# Mutating a minibinder against a Methylobacterium HTH protein

The target was an HTH cro/C1-type domain-containing protein from Methylobacterium.

Target sequence: MPWNRTPHPPRSAASRPHLSGMPGSAPVPTDLPRRLGRNVRRARLGLGLTLEDLAFLADLDVALLLAVEGGDGAGLDLAGLCRLARALDVPVEGLIGRADPR

Starting binder: SMEENVETLAETARIFDPEEAPQVAEFLKNLIKNMSREQQRELYRRVKRRGERDIAELNPETEEEAEIIENIKGFVEVLKGVVEELEAEEEAAA

A model of the two together, with the target as the first chain:
């Protein structure tokens, strides 16, 4: 049975994002920054680096890097993200993606 | 450098999830907000062009690559909107 339906764009309704995946079990709408932080931390620990080591290698402030790993990447610019990925020897899409990019 | 920035975003586009579009938009806005307007427009133009070249190398007949094509298209549209939003904010402030 081919899909002939589809699609009213459901996003134009008055409903809020919190309803799309069922409340309580759905990923939080801000999951991307937290996912980035977890992936950066995982990659850093996999290389045996301290935060200070990674900050030095990526030419980033330690305070900024701590915030990024904690899920607050608002201070990170694109050049910093590129340097971070290079220092960790992973592609940027591997830091942002849902699946392990290795 | 601009070349690295373009490569980074072009590769990110391949894994774009349209259900995350609002979060991607906010993420991109934070990443590029301190670039000049000229740099933001140049970044968009080069990422769009690279996306078109990447799409041309993909086979739309395979389900996996057809999905990558749609991811790239969606990401480029989100980036366009972010650059336009930042330009509008700068003009309103001037």
């Amino acid at each position: 049975m081919p899909w002939n339906r589809t699609p009213h764009p459901p996003r134009s309704a008055a409903s809020r994002p919190h309803l799309s995946g069922m409340p309580g079990s759905a990923p939080v709408p801000t999951d991307l920054p937290r996912r980035l932080g977890r992936n950066v931390r995982r990659a850093r620990l996999g290389l045996g680096l301290t935060l200070e080591d990674l900050a030095f290698l990526a030419d980033l402030d330690v305070a900024l890097l701590l915030a990024v790993e904690g899920g607050d990447g608002a201070g990170l610019d694109l050049a910093g993200l590129c340097r971070l990925a290079r220092a960790l020897d992973v592609p940027v899409e591997g830091l942002i993606g849902r699946a392990d990019p290795r | 450098s601009m070349e690295e920035n373009v490569e980074t975003l072009a590769e990110t586009a391949r894994i774009f999830d349209p259900e995350e579009a609002p979060q991607v938009a906010e993420f991109l806005k934070n990443l590029i907000k301190n670039m000049s307007r000229e740099q933001q427009r140049e970044l968009y133009r080069r990422v769009k062009r690279r996306g078109e070249r990447d799409i041309a190398e993909l086979n739309p007949e395979t389900e996996e690559e057809a999905e990558i094509i749609e991811n790239i298209k969606g990401f480029v549209e989100v980036l366009k909107g972010v650059v336009e939003e930042l330009e509008a904010e700068e003009e309103a402030a001037a």

All structures and effects on binding described here were computed, and none was measured in a laboratory.

## K33M + L43F

K33M + L43F was predicted to impair binding severely. The binder's Phe43, in helix 3, reached target Leu78, which Leu43 had only grazed, while Met33 gave up a faint loop contact with target Ala74. The binder shifted, pulling its Phe27 off target Leu36 and its Met35 off Leu78, so the new packing seems to have come at the expense of the old.

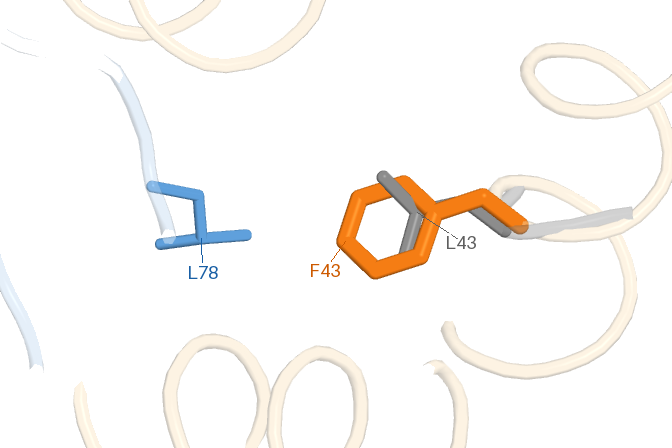
L43F beside target Leu78, with the old side chain gray, the new one orange and target residues blue. Each close-up shows one of several predicted models, with close polar atoms joined by dashes; the discussion ignores those that don't recur across predictions.

## L9V + L31N + K33I

Predicted affinity was far lower for L9V + L31N + K33I, and the binder could not be placed reliably. Its Leu9 (helix 1) and Leu31 (helix 2) had both rested on target Leu78, with Leu31 also touching Asp77 and Leu81 and forming a backbone hydrogen bond to Leu78. Shortening one leucine and making the other polar probably undermined this greasy patch.

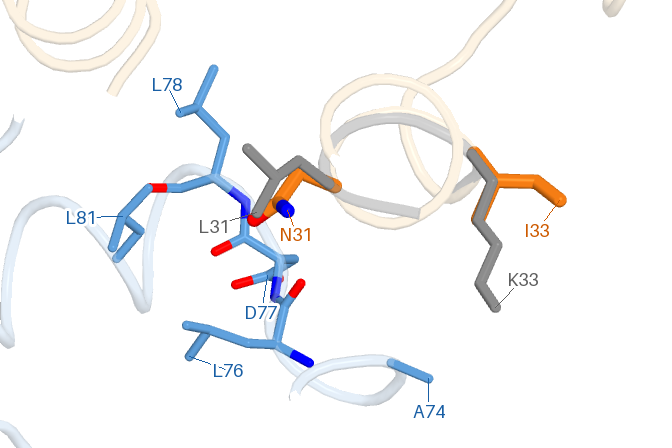
L31N and K33I with target Ala74, Leu76, Asp77, Leu78 and Leu81.

## E4D + N30S + L31Y

With E4D + N30S + L31Y, the modelled interface deteriorated sharply, leaving no trustworthy arrangement. The binder's Glu4 had formed a salt bridge with target Arg86, and its Asn30 had lain against target Ala74. Both became shorter, while Tyr31 may have been too bulky for the leucine's place.

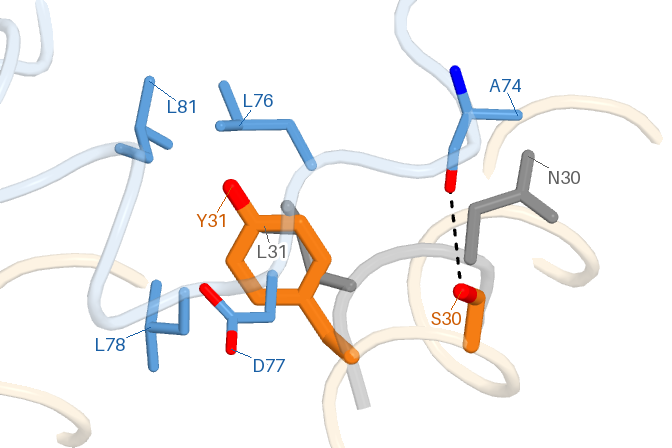
L31Y and N30S near target Ala74, Leu76, Asp77, Leu78 and Leu81.

## E4W + N30A

E4W + N30A was predicted to be very harmful. Binder Trp4 leaned on target Arg86 but could not replace the charge pairing, and Ala30 only brushed target Ala74 and Leu76. A new salt bridge from binder Glu67 to target Arg11 did not compensate.

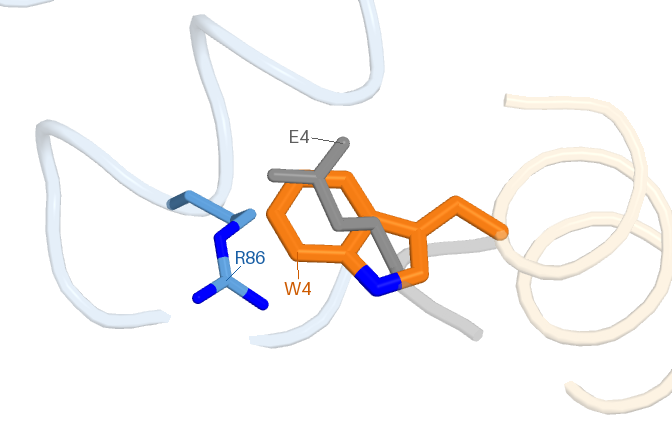
E4W next to target Arg86.

## N5D + E11D + V24A

N5D + E11D + V24A was predicted to be harmless, though no improvement, and the starting design remained the running best. The binder moved but these contacts persisted: Asp5 lay on target Leu78, Asp11 still faced the like charge of target Glu93, and Ala24 skimmed target Leu32 as valine had.

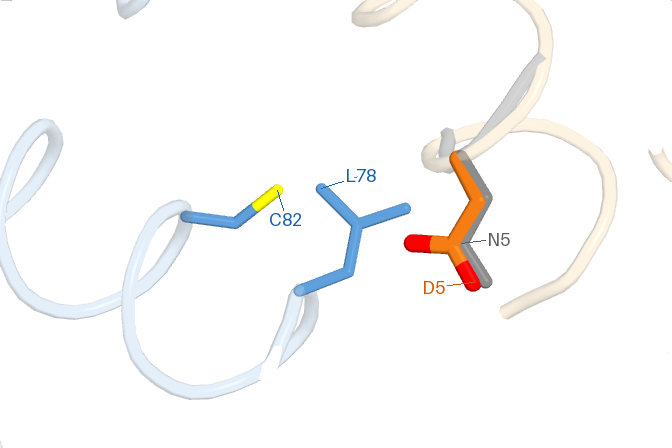
N5D with target Leu78 and Cys82.

## N5I + L9I

The modelled interface deteriorated badly with N5I + L9I. Both helix 1 isoleucines still met target Leu78, yet binder Met35 lost its hold there. Their branching near the backbone may have fitted poorly, although the contacts do little to explain so large a drop.

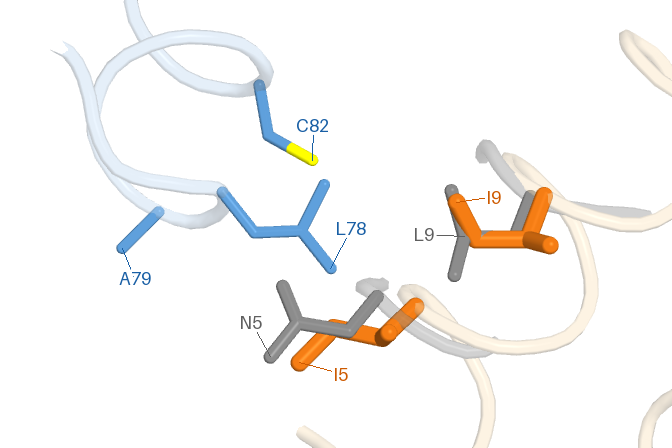
N5I and L9I beside target Leu78, Ala79 and Cys82.

## T8F + D54E + V78T

T8F + D54E + V78T was predicted to improve binding and became the running best. In binder helix 1, Thr8 had touched target Cys82 and Val92; Phe8 kept both and extended to Leu81, while binder Glu11 settled against Val92. An aromatic ring covering this nonpolar surface is the likeliest explanation, since binder positions 54 and 78 made no lasting target contact, but all three mutations were carried forward together.

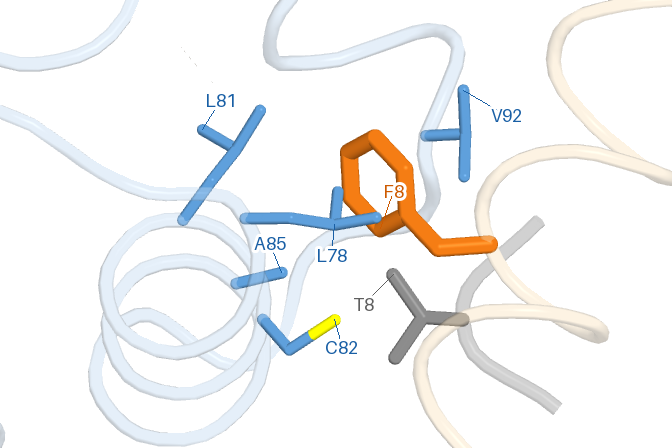
T8F among target Leu78, Leu81, Cys82, Ala85 and Val92.

## D17E + L43M

Predicted affinity was essentially unchanged by D17E + L43M, which was not kept. Glu17, in a binder loop, lost the aspartate's salt bridge to target Arg98, and Met43 stayed at the fringe of target Leu78. Binder Phe8 and Phe16 gained hydrophobic contacts while Phe27 and Met35 shed some and Glu20 left target Arg35, so gains and losses may have cancelled.

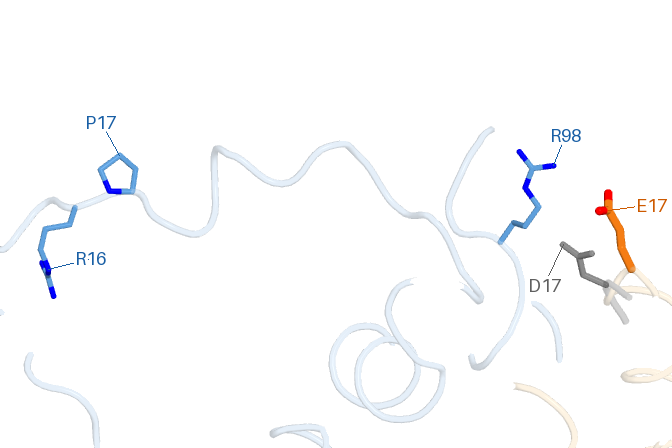
D17E with target Arg16, Pro17 and Arg98.

## T12F + E63R

Predicted affinity was higher for T12F + E63R, making it the running best from here. Binder Phe12 lay against target Ile96, as threonine had, but offered a larger nonpolar face. One helical turn away, Phe8 now also reached target Leu78 and Ile96. Binder Arg63 had no stable target contact, so the paired rings probably explain the gain, though neither mutation was tested alone.

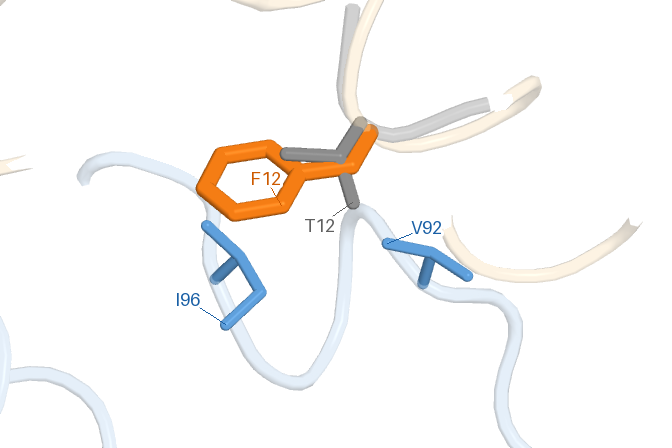
T12F beside target Val92 and Ile96.

## F12Y + D17F + E20K

F12Y + D17F + E20K was predicted to impair binding greatly. Binder Tyr12 touched target Val92 as well as Ile96, and Phe17 found target Pro101, but the binder shifted and its Ile15 left Ile96. Lys20 lost the salt bridges that Glu20, in the binder loop, had made with target Arg35 and Arg98. Reversing the charge beside those arginines was probably costly.

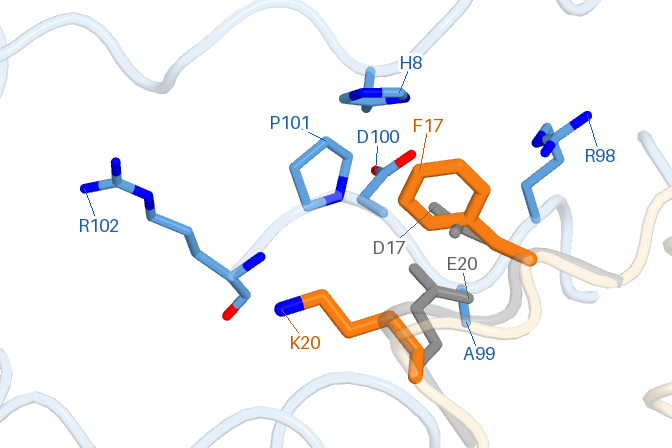
E20K and D17F with target His8 and the stretch from Arg98 to Arg102.

## E20D + N30R + G74F

For E20D + N30R + G74F, predicted affinity was lower. Binder Asp20 kept the negative charge but hardly reached target Arg35, suggesting that length matters too. Arg30 exchanged the asparagine's hydrogen bond to the target Gly73 backbone for glancing contacts, and Phe8 slipped off target Ile96. Binder Phe74 did not engage the target.

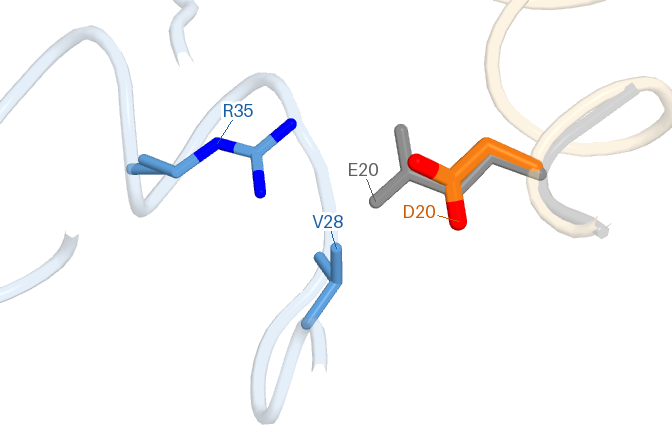
E20D near target Val28 and Arg35.

## F8S + L43E

F8S + L43E was predicted to do major harm. Where binder Phe8 had spanned target Leu78, Leu81, Cys82, Val92 and Ile96, serine touched only Val92, and binder Val24 came away from target Leu32. Glu43 remained marginal to the interface. Losing the ring was the evident change, although a charge at position 43 might also have disturbed the binder's fold.

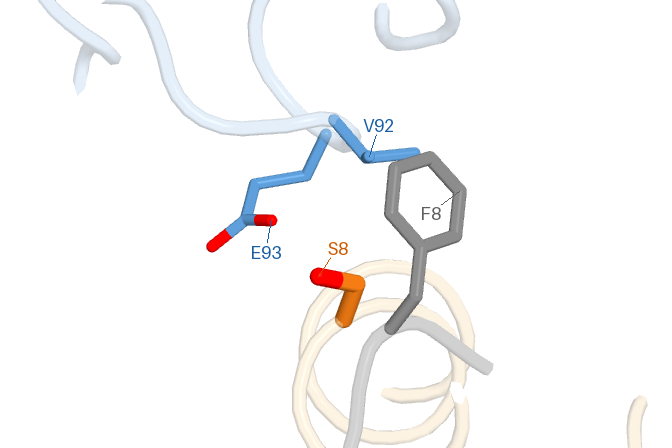
F8S with target Val92 and Glu93.

## L9F + F12E

The modelled interface deteriorated drastically with L9F + F12E, and no dependable complex emerged. Binder Glu12 would put a charge against target Ile96 and near the acidic Glu93, while Phe9 could crowd target Leu78. Either might have been enough.

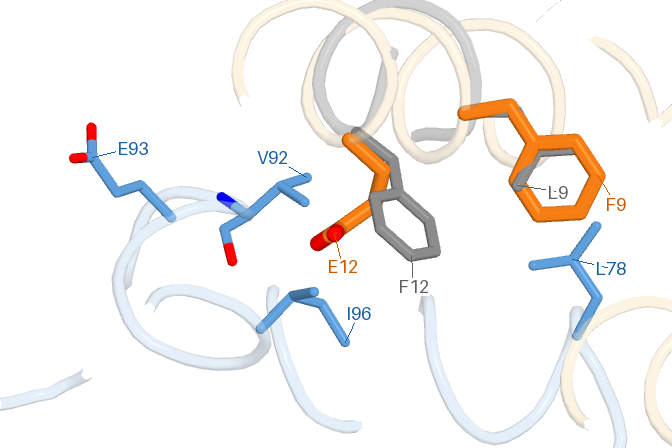
F12E and L9F with target Leu78, Val92, Glu93 and Ile96.

## E20Q + N30D + L31W

E20Q + N30D + L31W was predicted to weaken binding severely, with the binder's placement left uncertain. Its Gln20 lacked the charge for the target arginines, and Asp30 could not donate a side-chain hydrogen bond to target Gly73. Trp31 was also much larger than the leucine that had fitted against target Leu78 and Leu81.

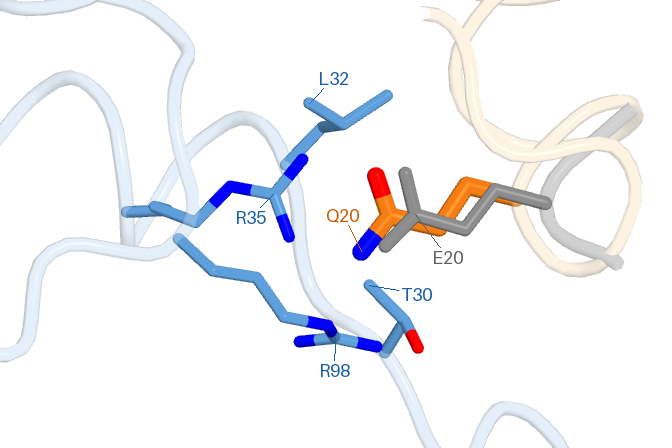
E20Q near target Thr30, Leu32, Arg35 and Arg98.

## V24E + N30T

V24E + N30T was predicted to be harmful. Glu24, in binder helix 2, stayed on target Leu32 and paired with Arg35 and Arg98, but binder Glu20 lost Arg35, as though the acids competed. Thr30 kept target Ala74 without the Gly73 hydrogen bond, and in the shifted complex binder Phe8 left target Ile96.

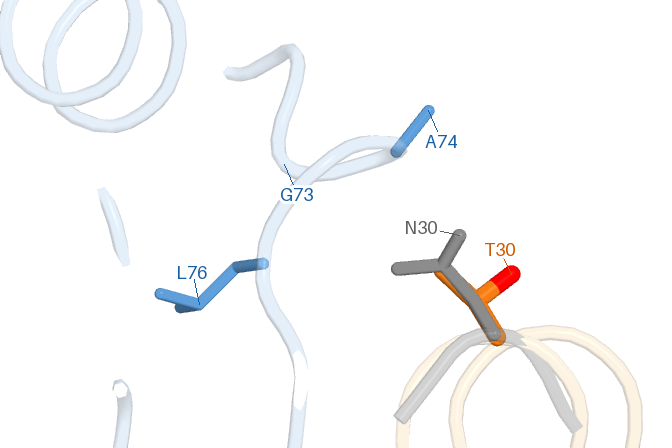
N30T beside target Gly73, Ala74 and Leu76.

## N30E + A93E

N30E + A93E was predicted to be neutral and was not adopted. Binder Glu30 lost the hydrogen bond to target Gly73 and only skimmed Ala74 and Leu76, while the binder's own Glu93 made no persistent target contact. That bond therefore seems dispensable, which points toward the accompanying mutations in the earlier position 30 mutants.

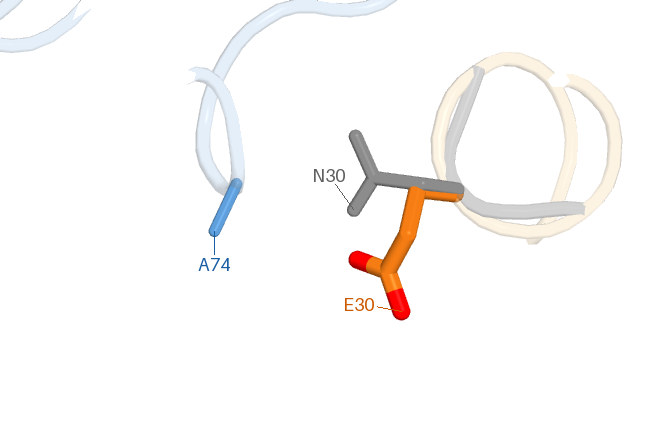
N30E next to target Ala74.

## L9A + E20L + N30L

Predicted affinity fell steeply with L9A + E20L + N30L. Binder Ala9 no longer reached target Leu78, Leu20 traded its salt bridges for contact with target Thr30, and Leu30 just grazed target Leu76. Given the tolerance seen at position 30, the other two losses probably mattered more.

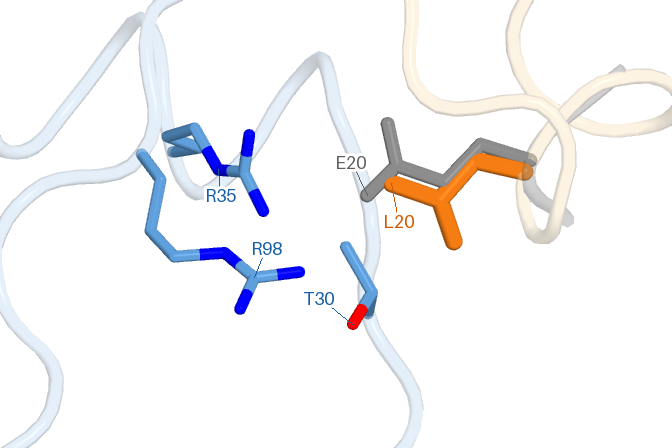
E20L with target Thr30, Arg35 and Arg98.

## E11D + E20R + L43F

E11D + E20R + L43F was predicted to be highly damaging, and yielded no credible binding arrangement. Binder Glu11 had rested on target Val92, but aspartate had been tolerated there in an earlier background. Suspicion falls more on binder Arg20, which would repel target Arg35 and Arg98, and on Phe43, also present in the first mutant.

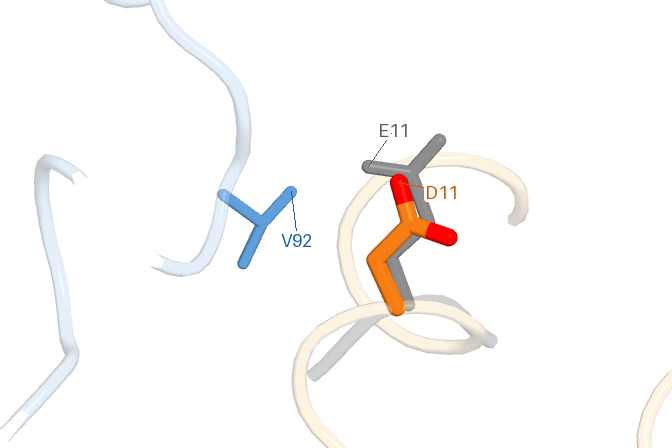
E11D beside target Val92.

## E4R + F8Q + L9Q

With E4R + F8Q + L9Q, the modelled interface deteriorated greatly. Binder Arg4 lost the pairing with target Arg86, and Gln8 abandoned the hydrophobic patch to hydrogen-bond with target Asp77. Gln9 stayed on target Leu78, but the binder shifted and its Glu11, Ile15 and Val24 lost contacts. A polar bond was apparently a poor substitute for the buried ring.

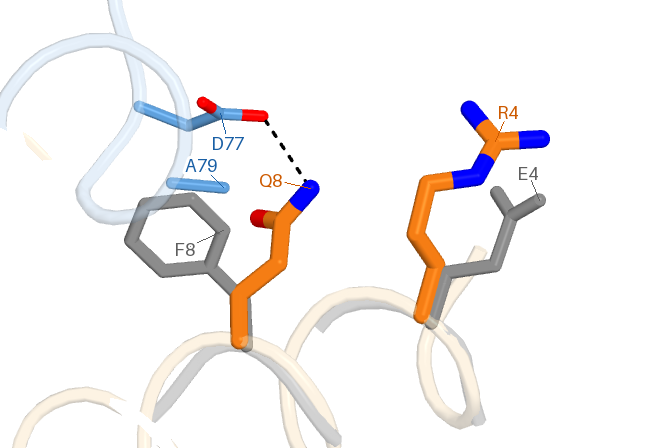
F8Q and E4R with target Asp77 and Ala79.

## The final design

The best design overall was the T12F + E63R mutant, which carried T8F + T12F + D54E + E63R + V78T relative to the start. Its predicted binding was far better than the starting binder's, and its interface was modelled with confidence.

Final sequence: SMEENVEFLAEFARIFDPEEAPQVAEFLKNLIKNMSREQQRELYRRVKRRGEREIAELNPETREEAEIIENIKGFVETLKGVVEELEAEEEAAA

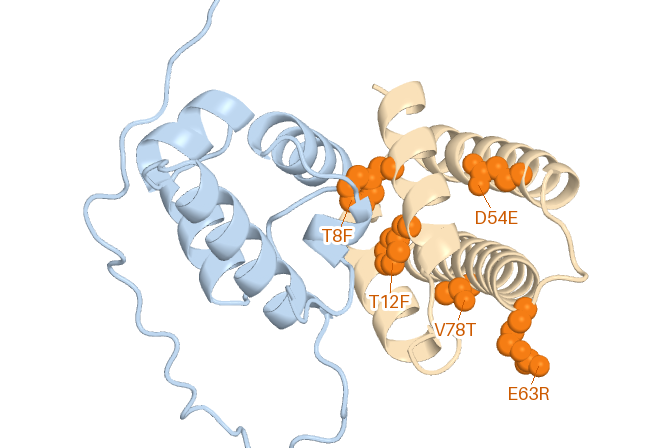
The final complex, with the target pale blue, the binder pale orange and side chains that differ from the start as orange spheres.

## What this target wants

The predictions favor a hydrophobic face, built from binder helices 1 and 2, covering target Leu32, Leu36, Leu78, Leu81, Cys82, Val92 and Ile96. Phenylalanine suited binder positions 8 and 12, supported by Ile15, Val24, Phe27 and Met35. Leucine was favored at 9 and 31, beside target Leu78: every mutant replacing either fared much worse, though always with other mutations present.

Around that face, the predictions favor glutamate at binder position 4 for target Arg86, and at 20 for Arg35 and Arg98. Binder positions 5, 11, 17 and 30 each accepted an alternative acidic residue with little net change.

They argue against small or polar residues at 8, a charge at 12, extra bulk at 9, 31 or 43, and shortening, neutralizing or reversing either arginine-binding glutamate. New contacts were predicted to help when they extended the existing hydrophobic packing, and not when they displaced it.